# Tuning a minibinder against a GntR regulator

The surface this minibinder covers is mostly helical, with small hydrophobic patches set among many charged side chains. It belongs to a GntR helix-turn-helix regulatory protein from Halanaerobiaceae, possibly just one domain of it. Every structure and change in binding here comes from computation rather than experiment.

Target: MDELMINEDLKKFNAKETAYKVIKSNILDLNLEPGLRIKESELEEKLKMSRTPIRDAISRLTSEGSIDVYPQSGTYISKIDLERVKESVFLRSTIETEAVKRACNNFTEKDFIFLDSNFKNQKLAVDNERLKEFSYHDNKLHEYFFLGNGFKYTWELINDFSFDYHRIRKLKLDLDLRTRDTLDEHKKLIKAIEERDIEKATKMVKNHIEYVYKDLEVLKGKFPAYFVS

Starting binder: MTRKEKFEEVKKKYYEALNEKKPDKIEVNLLLYSNADLSEELFNEVKEELEEEGEDEKLERTYEYHYAWDLSGGNKASQ

Structure prediction before any mutation:
């Protein structure tokens, strides 16, 4: 069982790509917390992989800024850098505003059915205090502004670049910070898109994304060790 | 082994992780990436079952694992 599944899986996936994606997902969800010193040998054991694919994955994550390597001190999960957050917010705010503008012009009945269903799932999750379910649907809403316009690759690039933004969203979720407010903002944004009100929808989505700057004051106060000083 | 038999074996391992006091998220993600062709179907079936059973905590774990998998490009793992 274990040997067969492990060997088959390595044949299906490049070992370094698997290592990269598994480590990255655990950095993004704060299981490997900011500032944590990591040991290559522990990753080799948990992933059942040799040193080479692990080192290749770490090298890639280092070039992306999610891992810091200090030759005489060790390997660390990077702390959240407010300068990188600023760039992530700029990129996402600018591009997602354009995606929302296009949604106002081009979305049809099938798209509005998705938006309505997605919002109902968000509200149900919030009303039942299932915040991880809410966060999943929140992400799927924003994703749809891109996928519904045929911008799958653009969405993938934004997510890869928005590393620190995703960690901030996870911290907000862990504190239940402004969850109901976020839900209300989504309702108003969807309504503005349905009304095809470009100026209102684009202003709303921009303000929605950029509100993270105010949230950062709360988060830095609660988790000062996670942030670059 | 048939696809159905493999799915049930992966599902069993996934539930074993859900039932642990503190699951190892690295090992959960390895399970999902190692079975990427089954992972979306697994998520949909497990979430439906947990919703019917009222298992809110396990349901939350399931959403958390799949969200992390999706964010890291789980649907792109075969590329």
């Amino acid at each position: 069982m274990d040997e067969l599944m492990i060997n088959e899986d390595l044949k299906k996936f490049n070992a370094k790509e698997t290592a990269y994606k598994v480590i990255k997902s655990n950095i993004l969800d704060l299981n490997l917390e900011p500032g944590l010193r990591i040991k290559e040998s522990e990753l080799e054991e948990k992933l059942k992989m040799s040193r080479t694919p692990i080192r290749d994955a770490i090298s890639r994550l280092t070039s992306e800024g999610s891992i810091d390597v200090y030759p005489q001190s060790g390997t660390y999960i990077s702390k959240i850098d407010l300068e990188r957050v600023k760039e992530s917010v700029f990129l996402r705010s600018t591009i997602e505003t354009e995606a929302v503008k296009r949604a106002c012009n081009n979305f049809t009945e099938k798209d509005f059915i998705f938006l309505d269903s997605n919002f109902k799932n968000q509200k149900l999750a919030v009303d039942n205090e299932r915040l991880k379910e809410f966060s999943y649907h929140d992400n799927k809403l924003h994703e749809y502004f891109f996928l519904g316009n045929g911008f799958k690759y653009t969405w993938e690039l934004i997510n890869d670049f928005s590393f620190d933004y995703h960690r901030i969203r996870k911290l907000k979720l862990d504190l239940d910070l402004r969850t109901r407010d976020t839900l209300d903002e989504h309702k108003k944004l969807i309504k503005a898109i349905e009304e095809r009100d470009i100026e209102k929808a684009t202003k709303m989505v921009k303000n929605h994304i950029e509100y993270v700057y105010k949230d950062l004051e709360v988060l830095k106060g609660k988790f000062p060790a996670y942030f670059v000083s | 082994m048939t696809r159905k038999e493999k799915f049930e074996e992966v599902k069993k391992k996934y539930y074993e992780a859900l039932n642990e006091k503190k699951p190892d998220k690295i090992e959960v993600n390895l399970l999902l990436y190692s079975n990427a062709d089954l992972s979306e179907e697994l998520f949909n079936e497990v979430k439906e079952e947990l919703e019917e059973e009222g298992e809110d905590e396990k349901l939350e774990r399931t959403y958390e694992y799949h969200y992390a998998w999706d964010l890291s490009g789980g649907n792109k793992a075969s590329q």

The 79-residue binder makes most of its contacts through helices 2 and 4. All mutations are in the binder, and each design is compared with the baseline, the best design so far.

## I26L/E60S

Assume I26L/E60S is introduced. Does binding drop?

Prediction: No, it stays about level.

In helix 2, leucine keeps isoleucine's contacts with target N26 and K46 but misses L47. In helix 4, serine gives up glutamate's hydrogen bonds to the target backbone at L131, K132 and E133. It also removes a negative charge near target E133, which may offset the loss. The baseline stays.

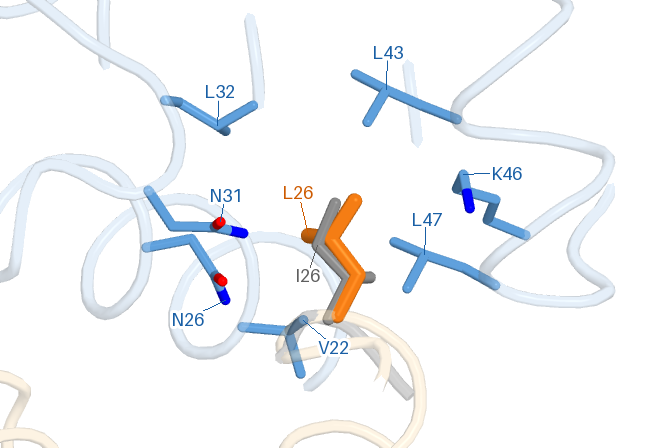
I26L beside target N26, K46 and L47, with the old side chain gray, the new one orange and target residues blue. The close-ups each come from a single predicted structure, whose polar contacts are dashed; the description keeps to bonds found in a majority of the models.

## F43V/K76E

Does F43V/K76E weaken binding?

Prediction: Yes, severely.

No reliable pose emerges. In the baseline, binder F43 in helix 3 rests against target Y136, and binder K76 in helix 5 forms a salt bridge with target D160 beside E156. Glutamate would plausibly be repelled by those acids, though the smaller valine may also contribute.

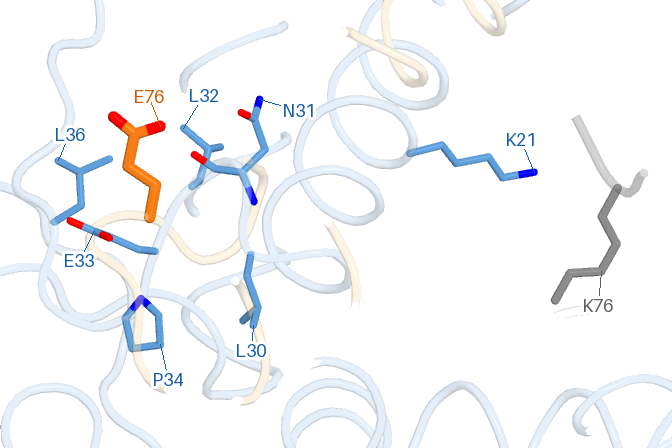
K76E overlaid on the baseline pose, with target K21, L30 and N31.

## K25R/S78T

Does K25R/S78T improve, impair or maintain binding?

Prediction: It likely maintains it.

Arginine in helix 2 still touches target N31 and adds a salt bridge to D29, but it also approaches the positive K170, so the effects may cancel. Threonine in helix 5 only grazes the target, where serine has no steady contact.

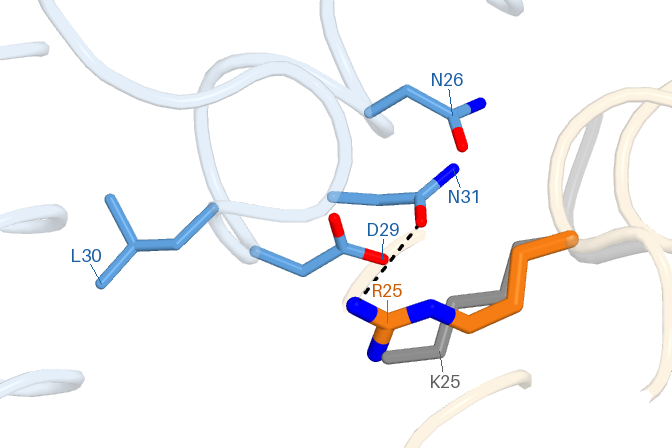
K25R beside target N26, D29 and N31.

## L71E/S72D

Is binding better after L71E/S72D, or not?

Prediction: No, it is much worse.

The binder cannot be placed with confidence. In the baseline, its L71 lies against target L28 and H166, and its S72 against target S25. Burying two acids at this end of helix 4 probably costs too much, since both would have to shed water.

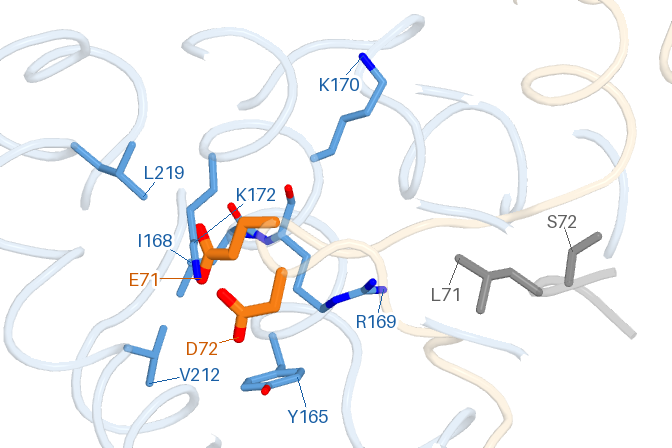
L71E/S72D overlaid on the baseline pose, with target Y165, R169 and K170.

## K25P/L30H

Suppose we make K25P/L30H. Does binding fall?

Prediction: No, it holds roughly steady.

Proline keeps lysine's contact with target N31, and may be tolerated because it sits at the start of helix 2. Histidine preserves leucine's packing against target L47 and adds a hydrogen bond to that residue's backbone, without a net gain.

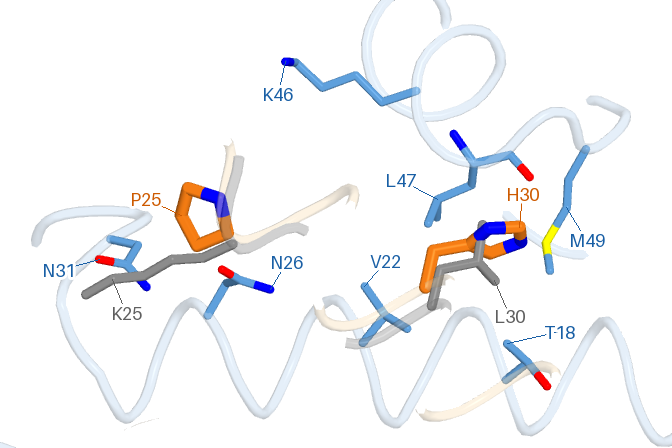
K25P/L30H near target N31, K46 and L47.

## D24M/Y33F

Does D24M/Y33F make binding weaker?

Prediction: Yes, it does.

Methionine, in the loop before helix 2, loses aspartate's salt bridge to target K46 and finds no replacement. Phenylalanine keeps tyrosine's contacts with target K21 and V22 but loses T18. The missing charge pair is a plausible cause, though this design cannot separate the two mutations.

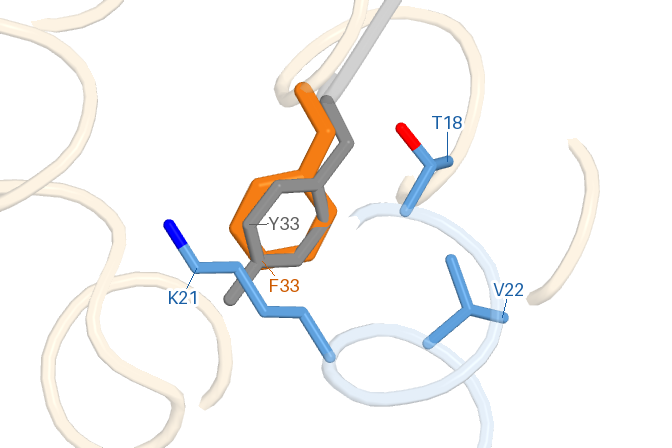
Y33F beside target T18, K21 and V22.

## K25Q/G73S

Will K25Q/G73S improve, impair or preserve binding?

Prediction: It likely impairs it.

Glutamine keeps the contact with target N31 and adds a hydrogen bond to D29. In the loop after helix 4, serine loses the hydrogen bond from glycine's backbone to target K21, and binder K76 slips off target E156. The turn may need glycine's flexibility.

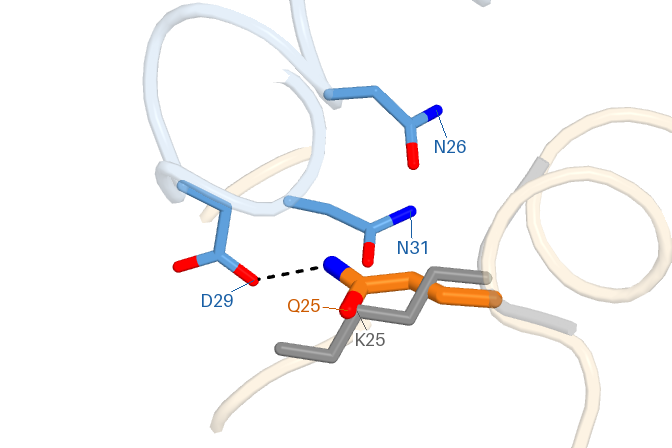
K25Q beside target N26, D29 and N31.

## K13M/Y63R

Is binding better with K13M/Y63R?

Prediction: No, it is far worse.

The model finds no dependable arrangement. Binder K13 in helix 1 has no steady target contact, while binder Y63 in helix 4 leans on target E133 and Y136. That makes Y63R the likelier cause, as a flexible, charged arginine is a poor substitute for an aromatic ring.

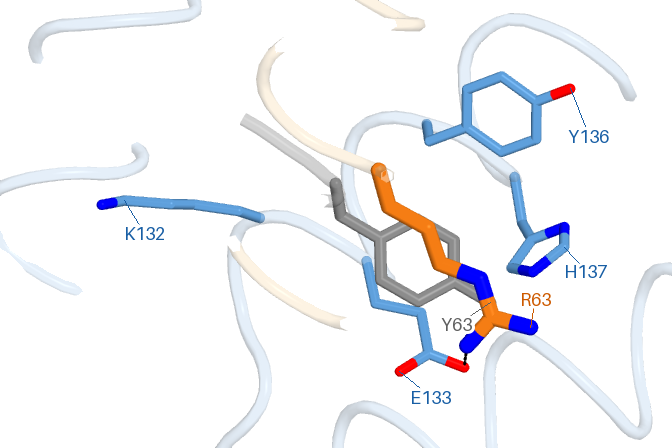
Y63R among target K132, E133 and Y136.

## E60S/H66Q

Assume E60S/H66Q is introduced. Does binding drop?

Prediction: No, it is about the same.

Serine again gives up the hydrogen bonds to the target backbone and only brushes K132. Further along helix 4, glutamine retains histidine's contact with target Y136 and adds a hydrogen bond to it. With two different partners, then, E60S comes at no evident cost.

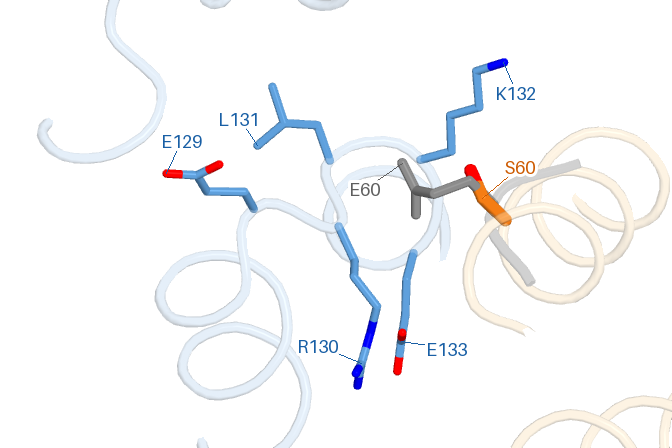
E60S beside target R130, L131, K132 and E133.

## S34Q/K76R

Does S34Q/K76R weaken binding?

Prediction: No, it strengthens it.

Neither residue at binder position 34 makes steady target contact. Arginine keeps lysine's contact with target E156 and its salt bridge to D160, though the backbone hydrogen bond to K21 goes. Binder A68 gains a backbone hydrogen bond to target S25.

Arginine's broad charged group may suit the two acids, but the contacts do not clearly explain the gain. Both mutations enter the baseline.

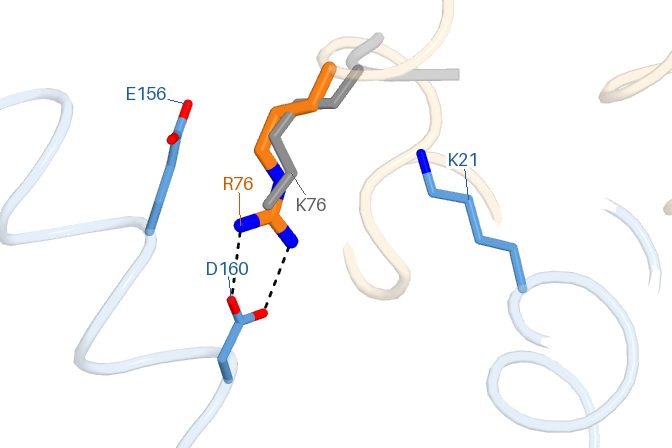
K76R with target K21, E156 and D160.

## Y33H/E64F

Does Y33H/E64F improve, impair or maintain binding?

Prediction: It likely impairs it badly.

No convincing complex forms in the model. Histidine offers a smaller, more polar ring than tyrosine to target K21 and V22. Phenylalanine in helix 4 cannot replace glutamate's salt bridges to target K132 and K170. Either change could be responsible.

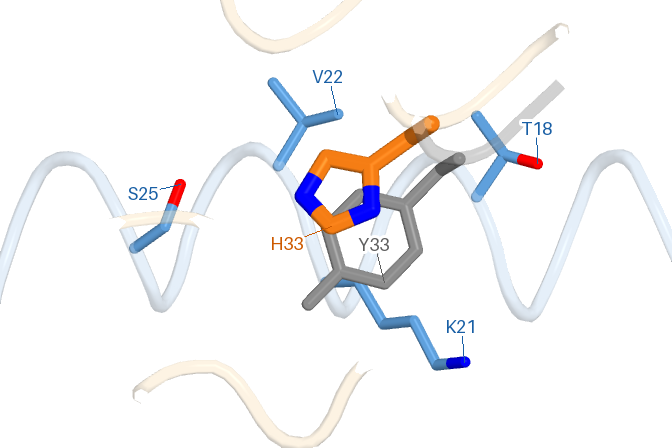
Y33H near target T18, K21, V22 and S25.

## D24E/Q79N

Is binding better after D24E/Q79N, or not?

Prediction: No, it is worse.

Glutamate preserves the salt bridge to target K46, while asparagine at the binder's tip loses a faint contact with target E156. Binder I26, E64 and A68 also lose contacts with target N26, K170 and S25, respectively. The longer acid may nudge the binder out of position, but the cause is unclear.

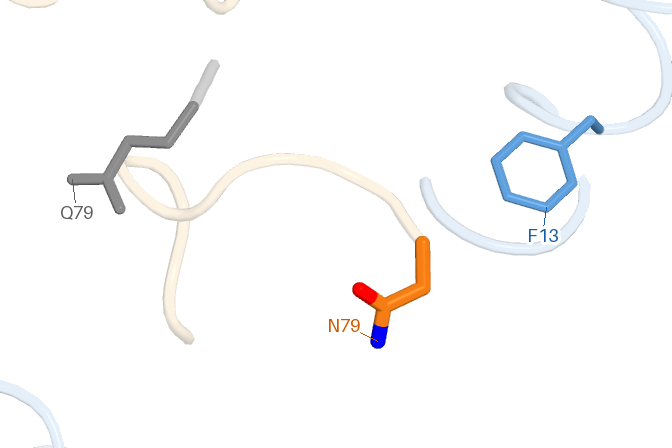
Q79N with target F13, the old binder overlaid on the new pose.

## E9Q/E60W

Suppose we make E9Q/E60W. Does binding fall?

Prediction: Yes, sharply.

Binder position 9 in helix 1 has no steady contact before or after. Tryptophan at 60 touches only target R130 and loses glutamate's hydrogen bonds, while binder L59 and H66 come away from target R130 and Y136. Serine loses the same hydrogen bonds without evident harm, so tryptophan's bulk is the likelier problem.

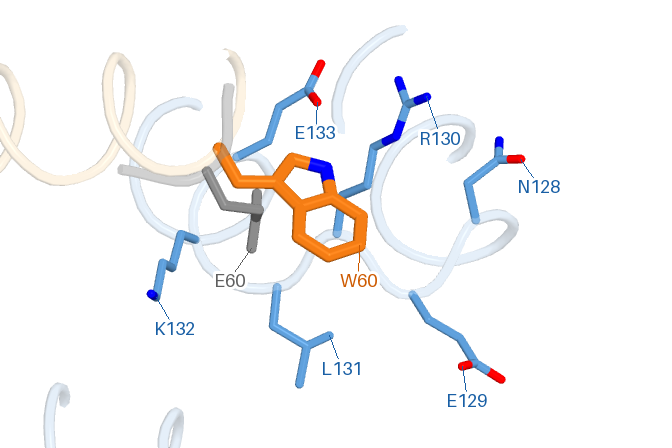
E60W beside target R130, L131, K132 and E133.

## N29Q/A68M

Does N29Q/A68M make binding weaker?

Prediction: No, it makes it stronger.

Glutamine in helix 2 trades asparagine's hydrogen bonds to target S25 and N26 for packing against S25, and still touches V22. In helix 4, alanine's backbone hydrogen bond to target S25 gives way to a methionine lying across S25, N26 and D29.

The longer side chains probably fill this space better, outweighing contacts lost by binder E64, H66 and Y67. The pair joins the baseline, and neither mutation can claim the credit alone.

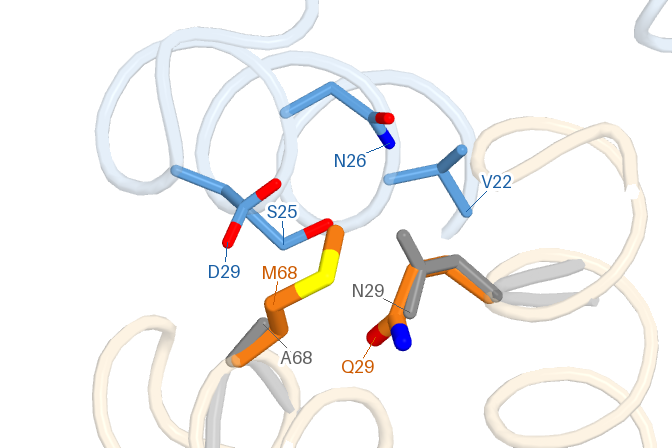
N29Q/A68M against target V22, S25, N26 and D29.

## N44D/S72A

Will N44D/S72A improve, impair or preserve binding?

Prediction: It likely preserves it.

Binder position 44 in helix 3 stays clear of the target. Alanine keeps serine's contacts with target K24 and S25 and adds K21, suggesting that small size matters more here than a hydroxyl group. The baseline is unchanged.

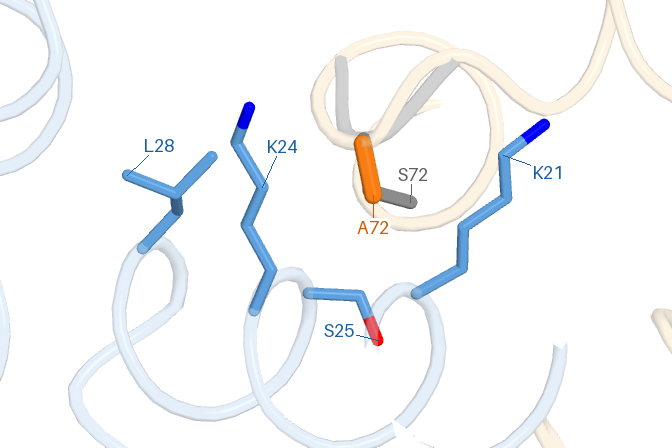
S72A beside target K21, K24 and S25.

## Y33F/R61Y

Is binding better with Y33F/R61Y?

Prediction: No, it is essentially unchanged.

Phenylalanine matches tyrosine's contacts with target K21 and V22. Tyrosine at 61 in helix 4 just skims target K132, where arginine has no steady contact, and binder M68 shifts toward target L28 and K170. This tolerance of Y33F points toward D24M in the earlier loss, although the baselines differ.

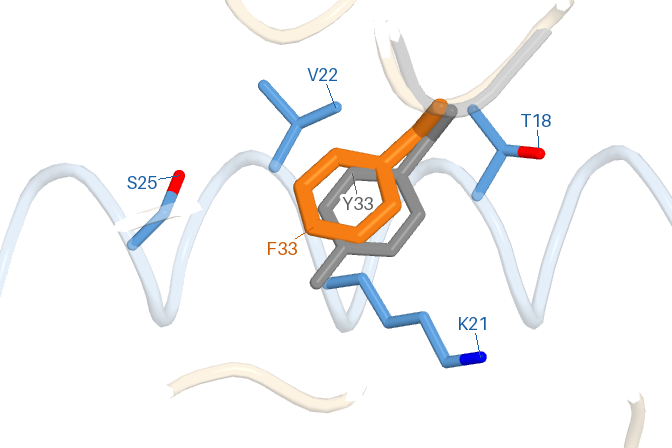
Y33F with target T18, K21, V22 and S25.

## The resulting design

The best design carries N29Q/S34Q/A68M/K76R. It is predicted to bind far better than the starting binder, with a confidently modelled interface.

Final binder: MTRKEKFEEVKKKYYEALNEKKPDKIEVQLLLYQNADLSEELFNEVKEELEEEGEDEKLERTYEYHYMWDLSGGNRASQ

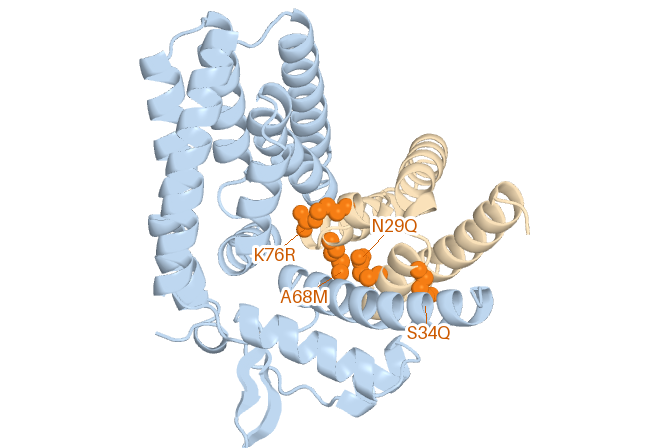
The final complex, with the target pale blue, the binder pale orange and side chains that differ from the start as orange spheres.

## What this target wants

The predictions favor a binder that packs closely along helices 2 and 4. They favor Q29 and M68 together over target V22, S25, N26 and D29, tyrosine or phenylalanine at 33 against target K21 and V22, and an aromatic at 63 against target Y136. Leucine at 71, serine or alanine at 72 and glycine at 73 suit the end of helix 4.

Around that packing, the favored design matches charges: binder D24 with target K46, binder E64 with target K132, and binder R76 with target E156 and D160. Binder position 25 accepts varied side chains, and 60 accepts glutamate or serine.

The predictions argue against acids at binder positions 71, 72 and 76, tryptophan at 60, arginine at 63 and the Y33H/E64F combination. Because every mutation comes paired with another, these single-position preferences remain inferences.